Scientist: The target is UPF0122 protein GXZ13_02660 from Synergistaceae: MSELNTLQQRIRDGLLFDSYSSLISKKQYAACEMILLQDLSFSEAAEKIGVSRQGVHDLLTRAREHMENYEISLRLLEKNSRIAEIKKLLEINKDCIPSNFYNQIKSLLIK

The starting minibinder is: MRKMTEEERERKELTRASLQRMLEKIKSDPGFNDSEEGRREQAAQMEIVRDAIDFLDDMLASQ

All structures and binding outcomes here are predictions, with no experiment behind them.

What do Glu47→Gln and Ile48→Leu, in the binder's second helix, do?

Colleague: They are predicted to boost binding, so this design becomes the reference that we build on and compare against. Ile48 lies against target Leu4, Gln8 and Ile11, whereas leucine meets Leu7 and Gln8, and binder Val49 loses target Ile11. Position 47 has no stable contact either way, so leucine's shape is the likelier cause.

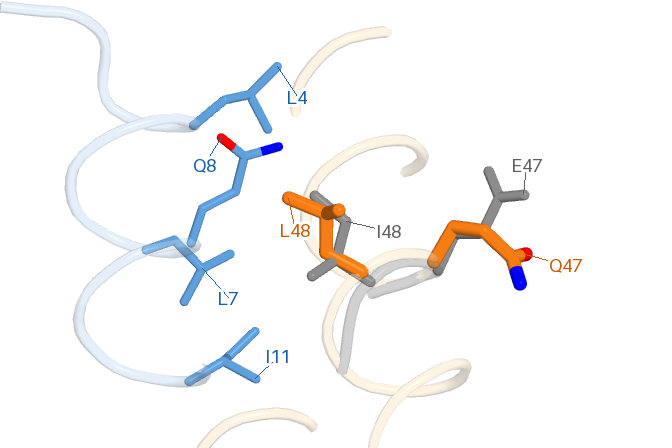
Binder Ile48→Leu and Glu47→Gln, old side chains gray and new ones orange, with target Leu4, Leu7, Gln8 and Ile11 in blue. Dashes in these pictures mark polar contacts in a single prediction; the text goes by what most predictions agree on, which may be fewer bonds.

Scientist: And Glu41→Leu with Leu56→Tyr, in the same helix?

Colleague: That pair is predicted to diminish binding. Position 41 only grazes target Glu3 in either form. Tyr56 keeps target Leu15 and reaches Asp18, but binder Lys12 and Leu19 lose their packing against target Asp18 and Ile11, respectively. The larger ring may disturb its neighbours.

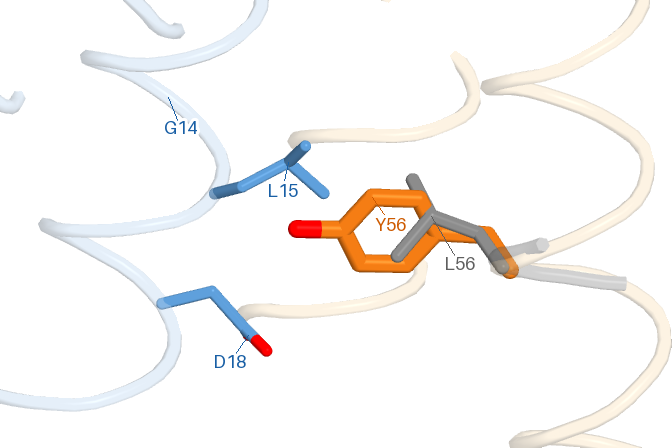
Binder Leu56→Tyr with target Gly14, Leu15 and Asp18.

Scientist: What about Leu14→Asp in the first helix and Val49→Asn in the second?

Colleague: Binding is predicted to diminish sharply. In the reference, Leu14 rests on target Leu37 and Val49 on target Leu7. Polar groups probably suit these greasy partners poorly, but the design cannot be placed reliably, so its contacts are unknown.

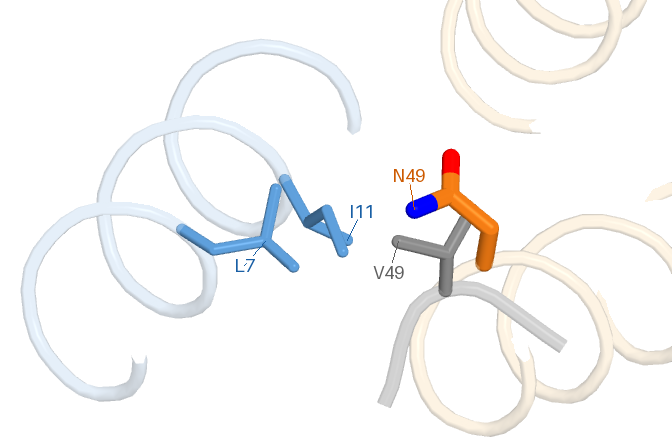
Binder Val49→Asn with target Leu7 and Ile11.

Scientist: How do first-helix Leu19→Ala and second-helix Phe55→Val fare?

Colleague: They are predicted to diminish binding greatly. Alanine loses target Ile11, while valine keeps target Asn80 and Ser81 but gives up Leu15 and Leu77. Binder Leu48 and Val49 pick up target Ile11, apparently too little compensation for shrinking two hydrophobic side chains.

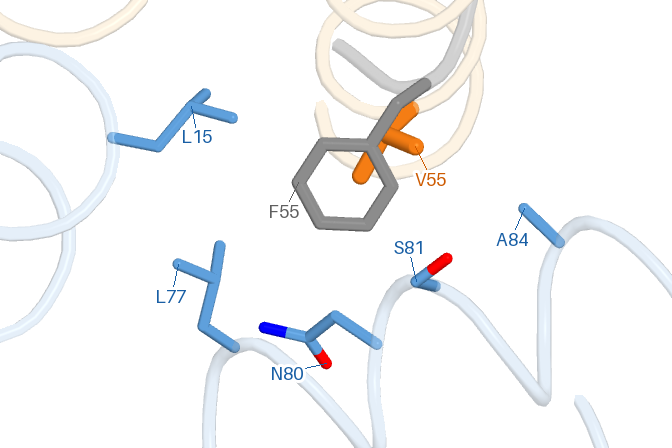
Binder Phe55→Val with target Leu15, Leu77, Asn80 and Ser81.

Scientist: Take Lys3→Gln in the opening loop, with Met59→Thr in the second helix.

Colleague: Diminished binding is predicted. Position 3 has no lasting contact before or after. Met59 lies against target Asn80, which the shorter threonine misses, and binder Gln45 also loses target Leu4. That lost packing may explain it.

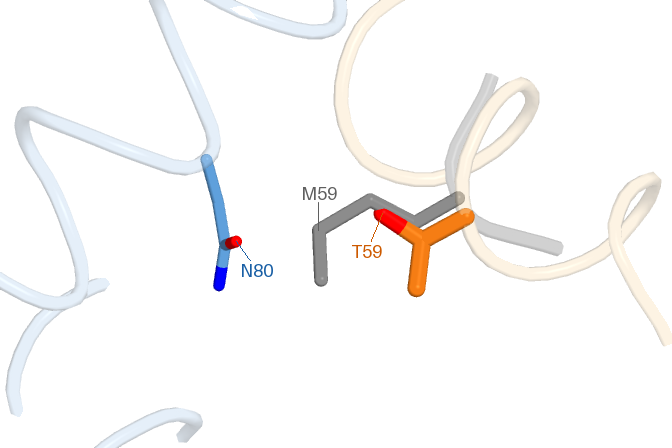
Binder Met59→Thr with target Asn80.

Scientist: What happens with Phe55→Gly and Asp58→Phe, both in the second helix?

Colleague: This design is predicted to diminish binding. Glycine gives up the ring's contacts with target Leu15, Leu77, Asn80 and Ser81. Phe58 still touches target Lys87 but cannot form aspartate's salt bridge to it. A ring one turn along seems a poor substitute.

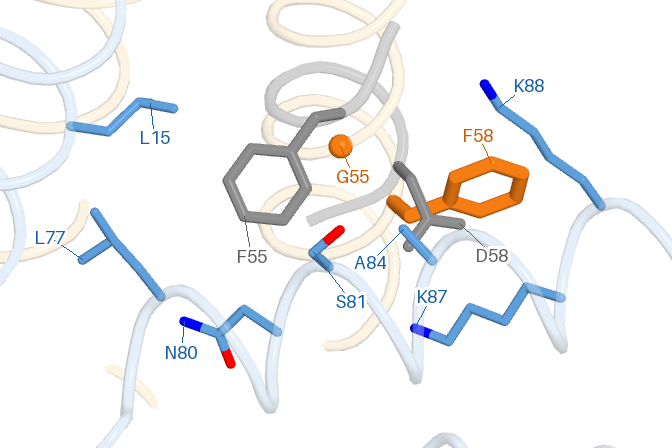
Binder Phe55→Gly and Asp58→Phe with target Leu15, Leu77, Ala84 and Lys87.

Scientist: And Arg2→Tyr in the loop, with Ser18→Asn in the first helix?

Colleague: Together they are predicted to diminish binding. Asn18 keeps serine's hydrogen bond to the target Leu36 backbone and adds others to the target's Leu37 backbone and Asp39. Neither residue at position 2 holds a contact, so the contacts don't explain this result.

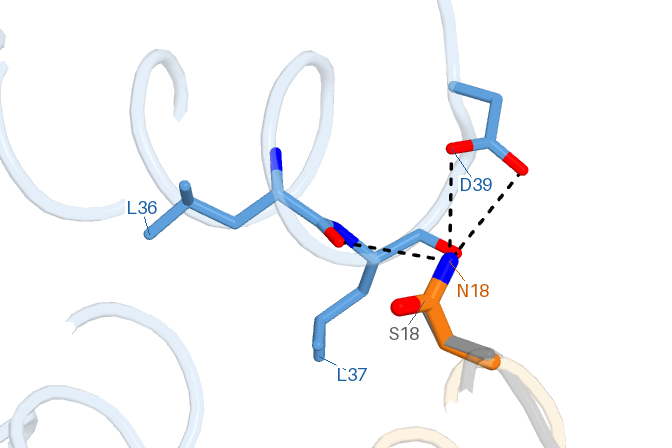
Binder Ser18→Asn with target Leu36, Leu37 and Asp39.

Scientist: What of Arg11→Phe and Ser18→Ile, in the first helix?

Colleague: Predicted binding diminishes steeply. In the reference, Arg11 hydrogen-bonds to target Ser21, and Ser18 to the target Leu36 backbone. Neither new side chain can make such bonds, a plausible cause, though no dependable bound arrangement emerges to inspect.

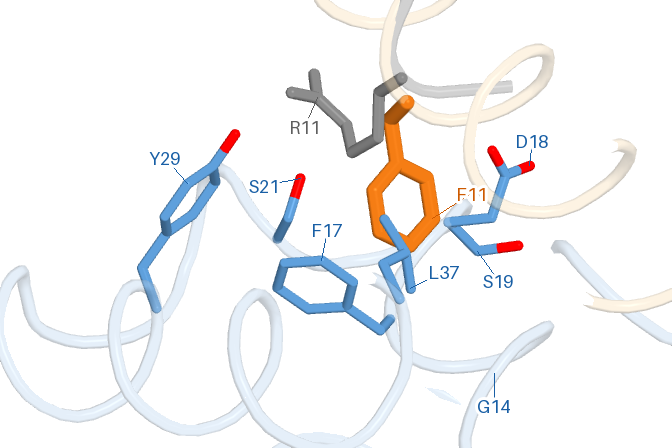
Binder Arg11→Phe, overlaid on the reference's pose, with target Phe17, Asp18, Ser21 and Tyr29.

Scientist: Suppose first-helix Met22→Gln accompanies the reversal Leu48→Ile.

Colleague: That is predicted to diminish binding. Met22 sits against target Leu7 and Arg10, which the more polar glutamine only brushes. Ile48 keeps target Gln8 and trades Leu7 for Leu4. Both substitutions loosen the hold on target Leu7, so either could be responsible.

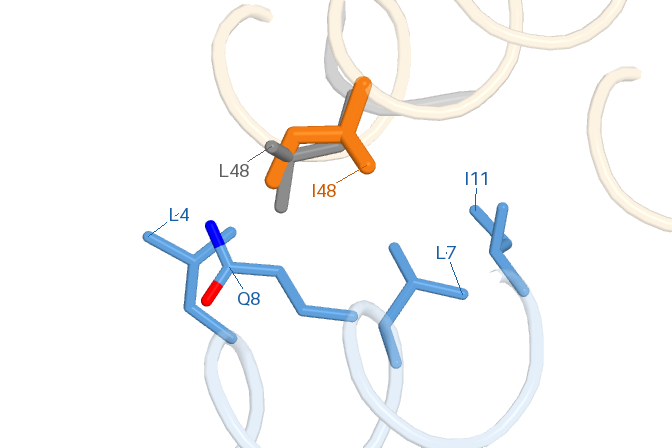
Binder Leu48→Ile with target Leu4, Leu7, Gln8 and Ile11.

Scientist: How about Ala44→Gly and Gln45→Glu, in the second helix?

Colleague: They are predicted to diminish binding markedly. Both positions lose target Leu4, and Glu45, though still on target Leu7, brings a negative charge near target Glu3. Repulsion, lost packing and glycine's tendency to loosen helices could all contribute.

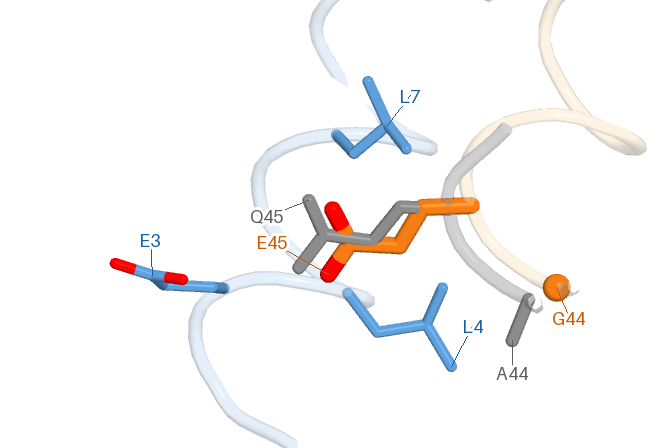
Binder Gln45→Glu and Ala44→Gly with target Glu3, Leu4 and Leu7.

Scientist: What do Thr15→Val and Glu24→Asp do in the first helix?

Colleague: A boost in binding is predicted, and this design becomes the reference. Thr15 only skims target Gly14, Asp18 and Leu37, while valine settles against Gly14 and Leu37. Exchanging a hydroxyl for a methyl probably suits that nonpolar patch. Position 24 has no consistent target partner in either design.

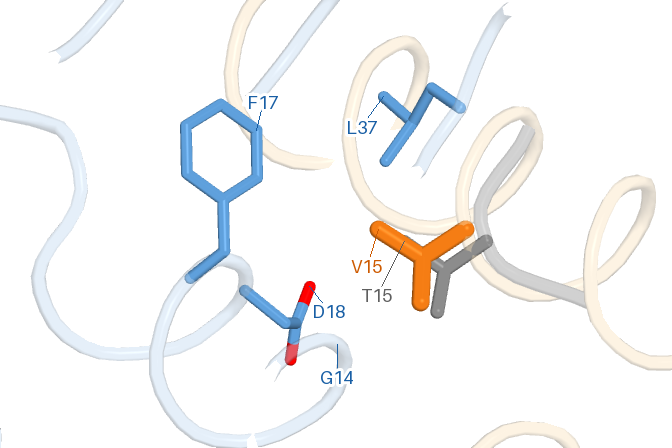
Binder Thr15→Val with target Gly14, Phe17, Asp18 and Leu37.

Scientist: And Lys12→His with Met22→Leu, along that helix?

Colleague: Predicted binding is essentially unchanged, so the reference stays. Histidine replaces lysine's salt bridge to target Asp18 with a hydrogen bond, and leucine keeps target Leu7 but loses Arg10. Each may preserve enough of the old role, or their effects may cancel.

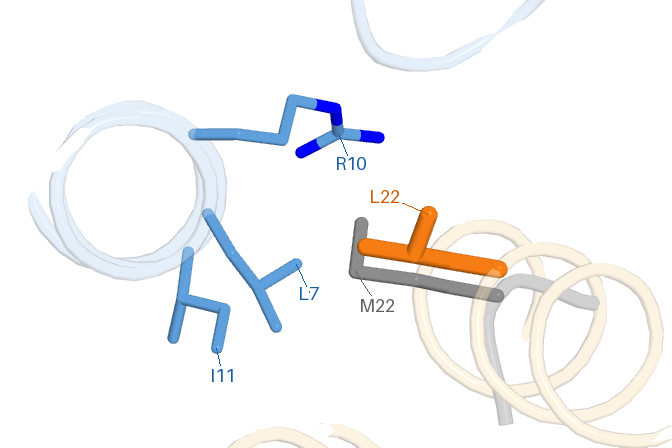
Binder Met22→Leu with target Leu7, Arg10 and Ile11.

Scientist: What about Met1→Ser at the chain's start, with Leu19→Phe?

Colleague: The pair is predicted to boost binding, and both substitutions enter the reference. Leu19 reaches only target Ile11, whereas phenylalanine spans Ile11, Gly14 and Leu15, plausibly using the room that glycine leaves. Ser1 may also help, since it lies against target Lys111, which methionine hardly reaches.

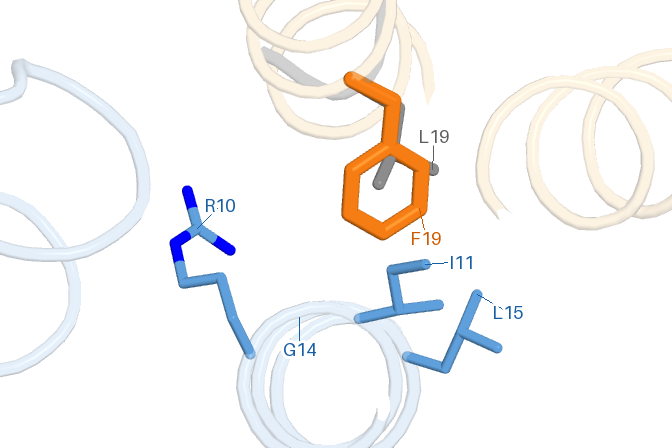
Binder Leu19→Phe with target Ile11, Gly14 and Leu15.

Scientist: How does Phe19→Leu with Phe55→Asp compare?

Colleague: It is predicted to diminish binding. Leu19 retreats to target Ile11 alone. Phe55 covers target Leu15, Leu77, Asn80, Ser81 and Ala84, of which aspartate keeps only Ser81. Binder Val49 and Ala52 gain some packing, seemingly too little to replace the two rings.

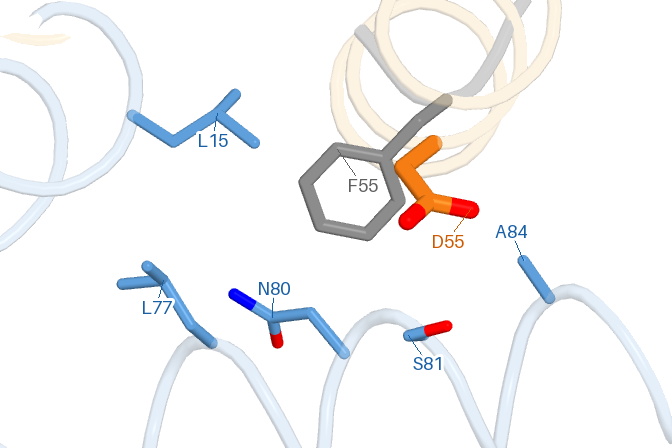
Binder Phe55→Asp with target Leu15, Leu77, Asn80, Ser81 and Ala84.

Scientist: And Phe55→Asn with Met59→Tyr?

Colleague: Here binding is predicted to diminish greatly. Of the ring's former partners, Asn55 merely grazes target Ala84, and Tyr59 loses methionine's contact with target Asn80. Binder Val15, Leu48 and Leu56 also lose contacts, suggesting a disturbance across both helices.

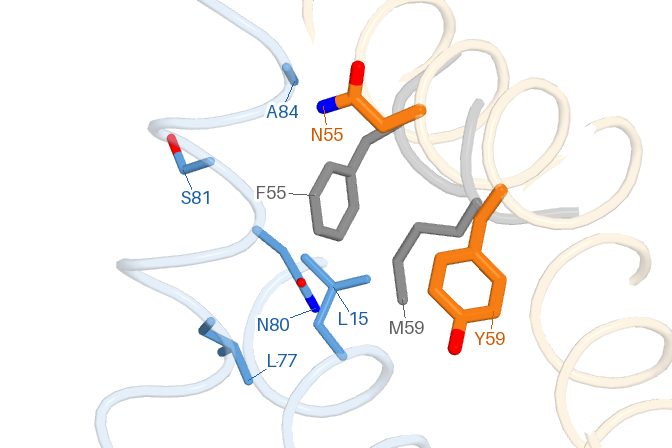
Binder Phe55→Asn and Met59→Tyr with target Leu15, Leu77, Asn80 and Ala84.

Scientist: What follows from Arg11→Tyr, with Ser62→Val at the end of the second helix?

Colleague: Strongly diminished binding is predicted. Arg11 lies along target Phe17 and hydrogen-bonds to Ser21 and Tyr29, while tyrosine scarcely meets target Tyr29. Val62 loses serine's hydrogen bond to target Lys87. Losing polar anchors on both helices is a likely reason.

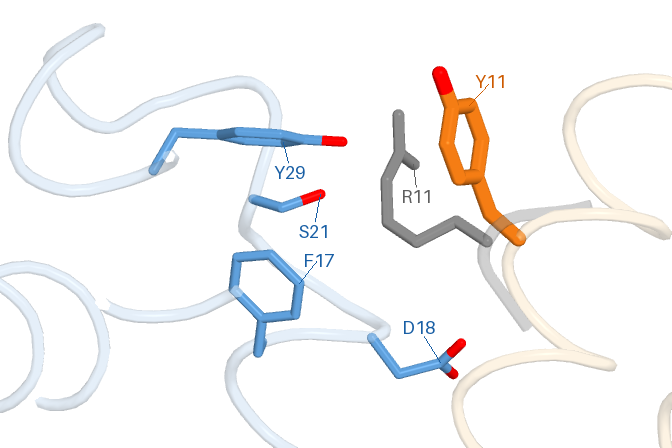
Binder Arg11→Tyr with target Phe17, Asp18, Ser21 and Tyr29.

Scientist: And Leu14→Phe with Glu41→Ile?

Colleague: They are predicted to diminish binding sharply. Phe14 keeps target Leu37 and adds Glu33 and Gln38, while Ile41 loses only a glancing contact with target Leu4. These contacts don't account for so large a drop.

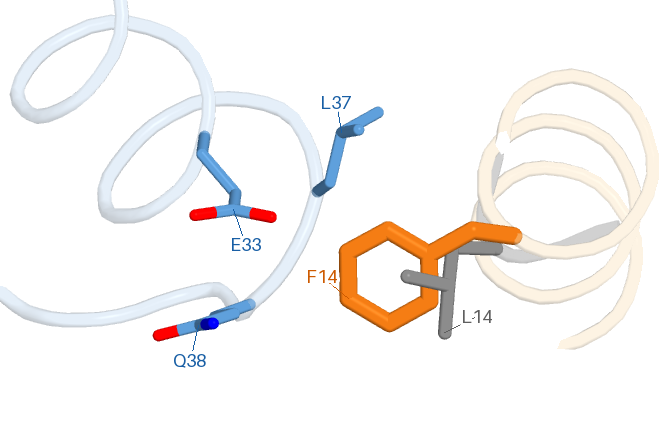
Binder Leu14→Phe with target Glu33, Leu37 and Gln38.

Scientist: Which design comes out best overall?

Colleague: The one carrying Met1→Ser, Thr15→Val, Leu19→Phe, Glu24→Asp, Glu47→Gln and Ile48→Leu, which together are predicted to boost binding greatly over the start. Its sequence is: SRKMTEEERERKELVRASFQRMLDKIKSDPGFNDSEEGRREQAAQMQLVRDAIDFLDDMLASQ

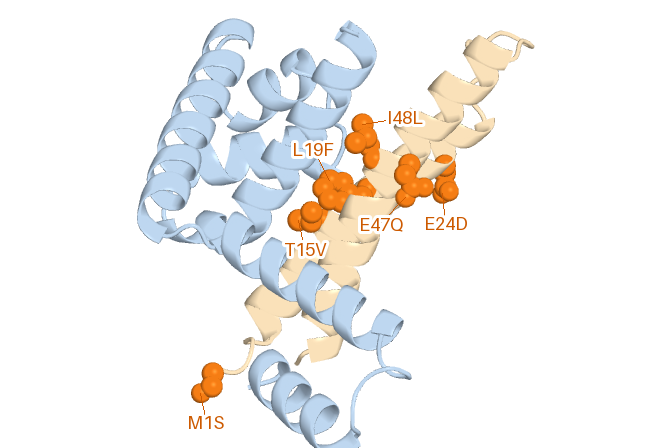
The final complex, with the target pale blue, the binder pale orange and side chains that differ from the start as orange spheres.

Scientist: So what does this target want from a binder?

Colleague: The substitutions come in pairs, so individual roles are inferred, but the predictions favor well-fitted hydrophobic side chains on both helices. Binder Phe19 covers target Ile11, Gly14 and Leu15, and binder Phe55 extends that surface to target Leu77 and its helix. Binder Val15 and Leu14 meet target Leu37, while binder Leu48 and Val49 meet target Leu7.

Around that core, they favor keeping polar partners: binder Arg11 for target Ser21 and Tyr29, binder Lys12 or histidine for target Asp18, and binder Asp58 and Ser62 for target Lys87. Binder Ser18 and Met59 also seem worth retaining.

They disfavor small or polar replacements for binder Phe55, smaller side chains at 19, polar ones at 14 and 49, aromatics at 11, and negative charge near target Glu3. Extra contacts alone are no assurance of better predicted binding, as the designs with binder Asn18 and Phe14 show.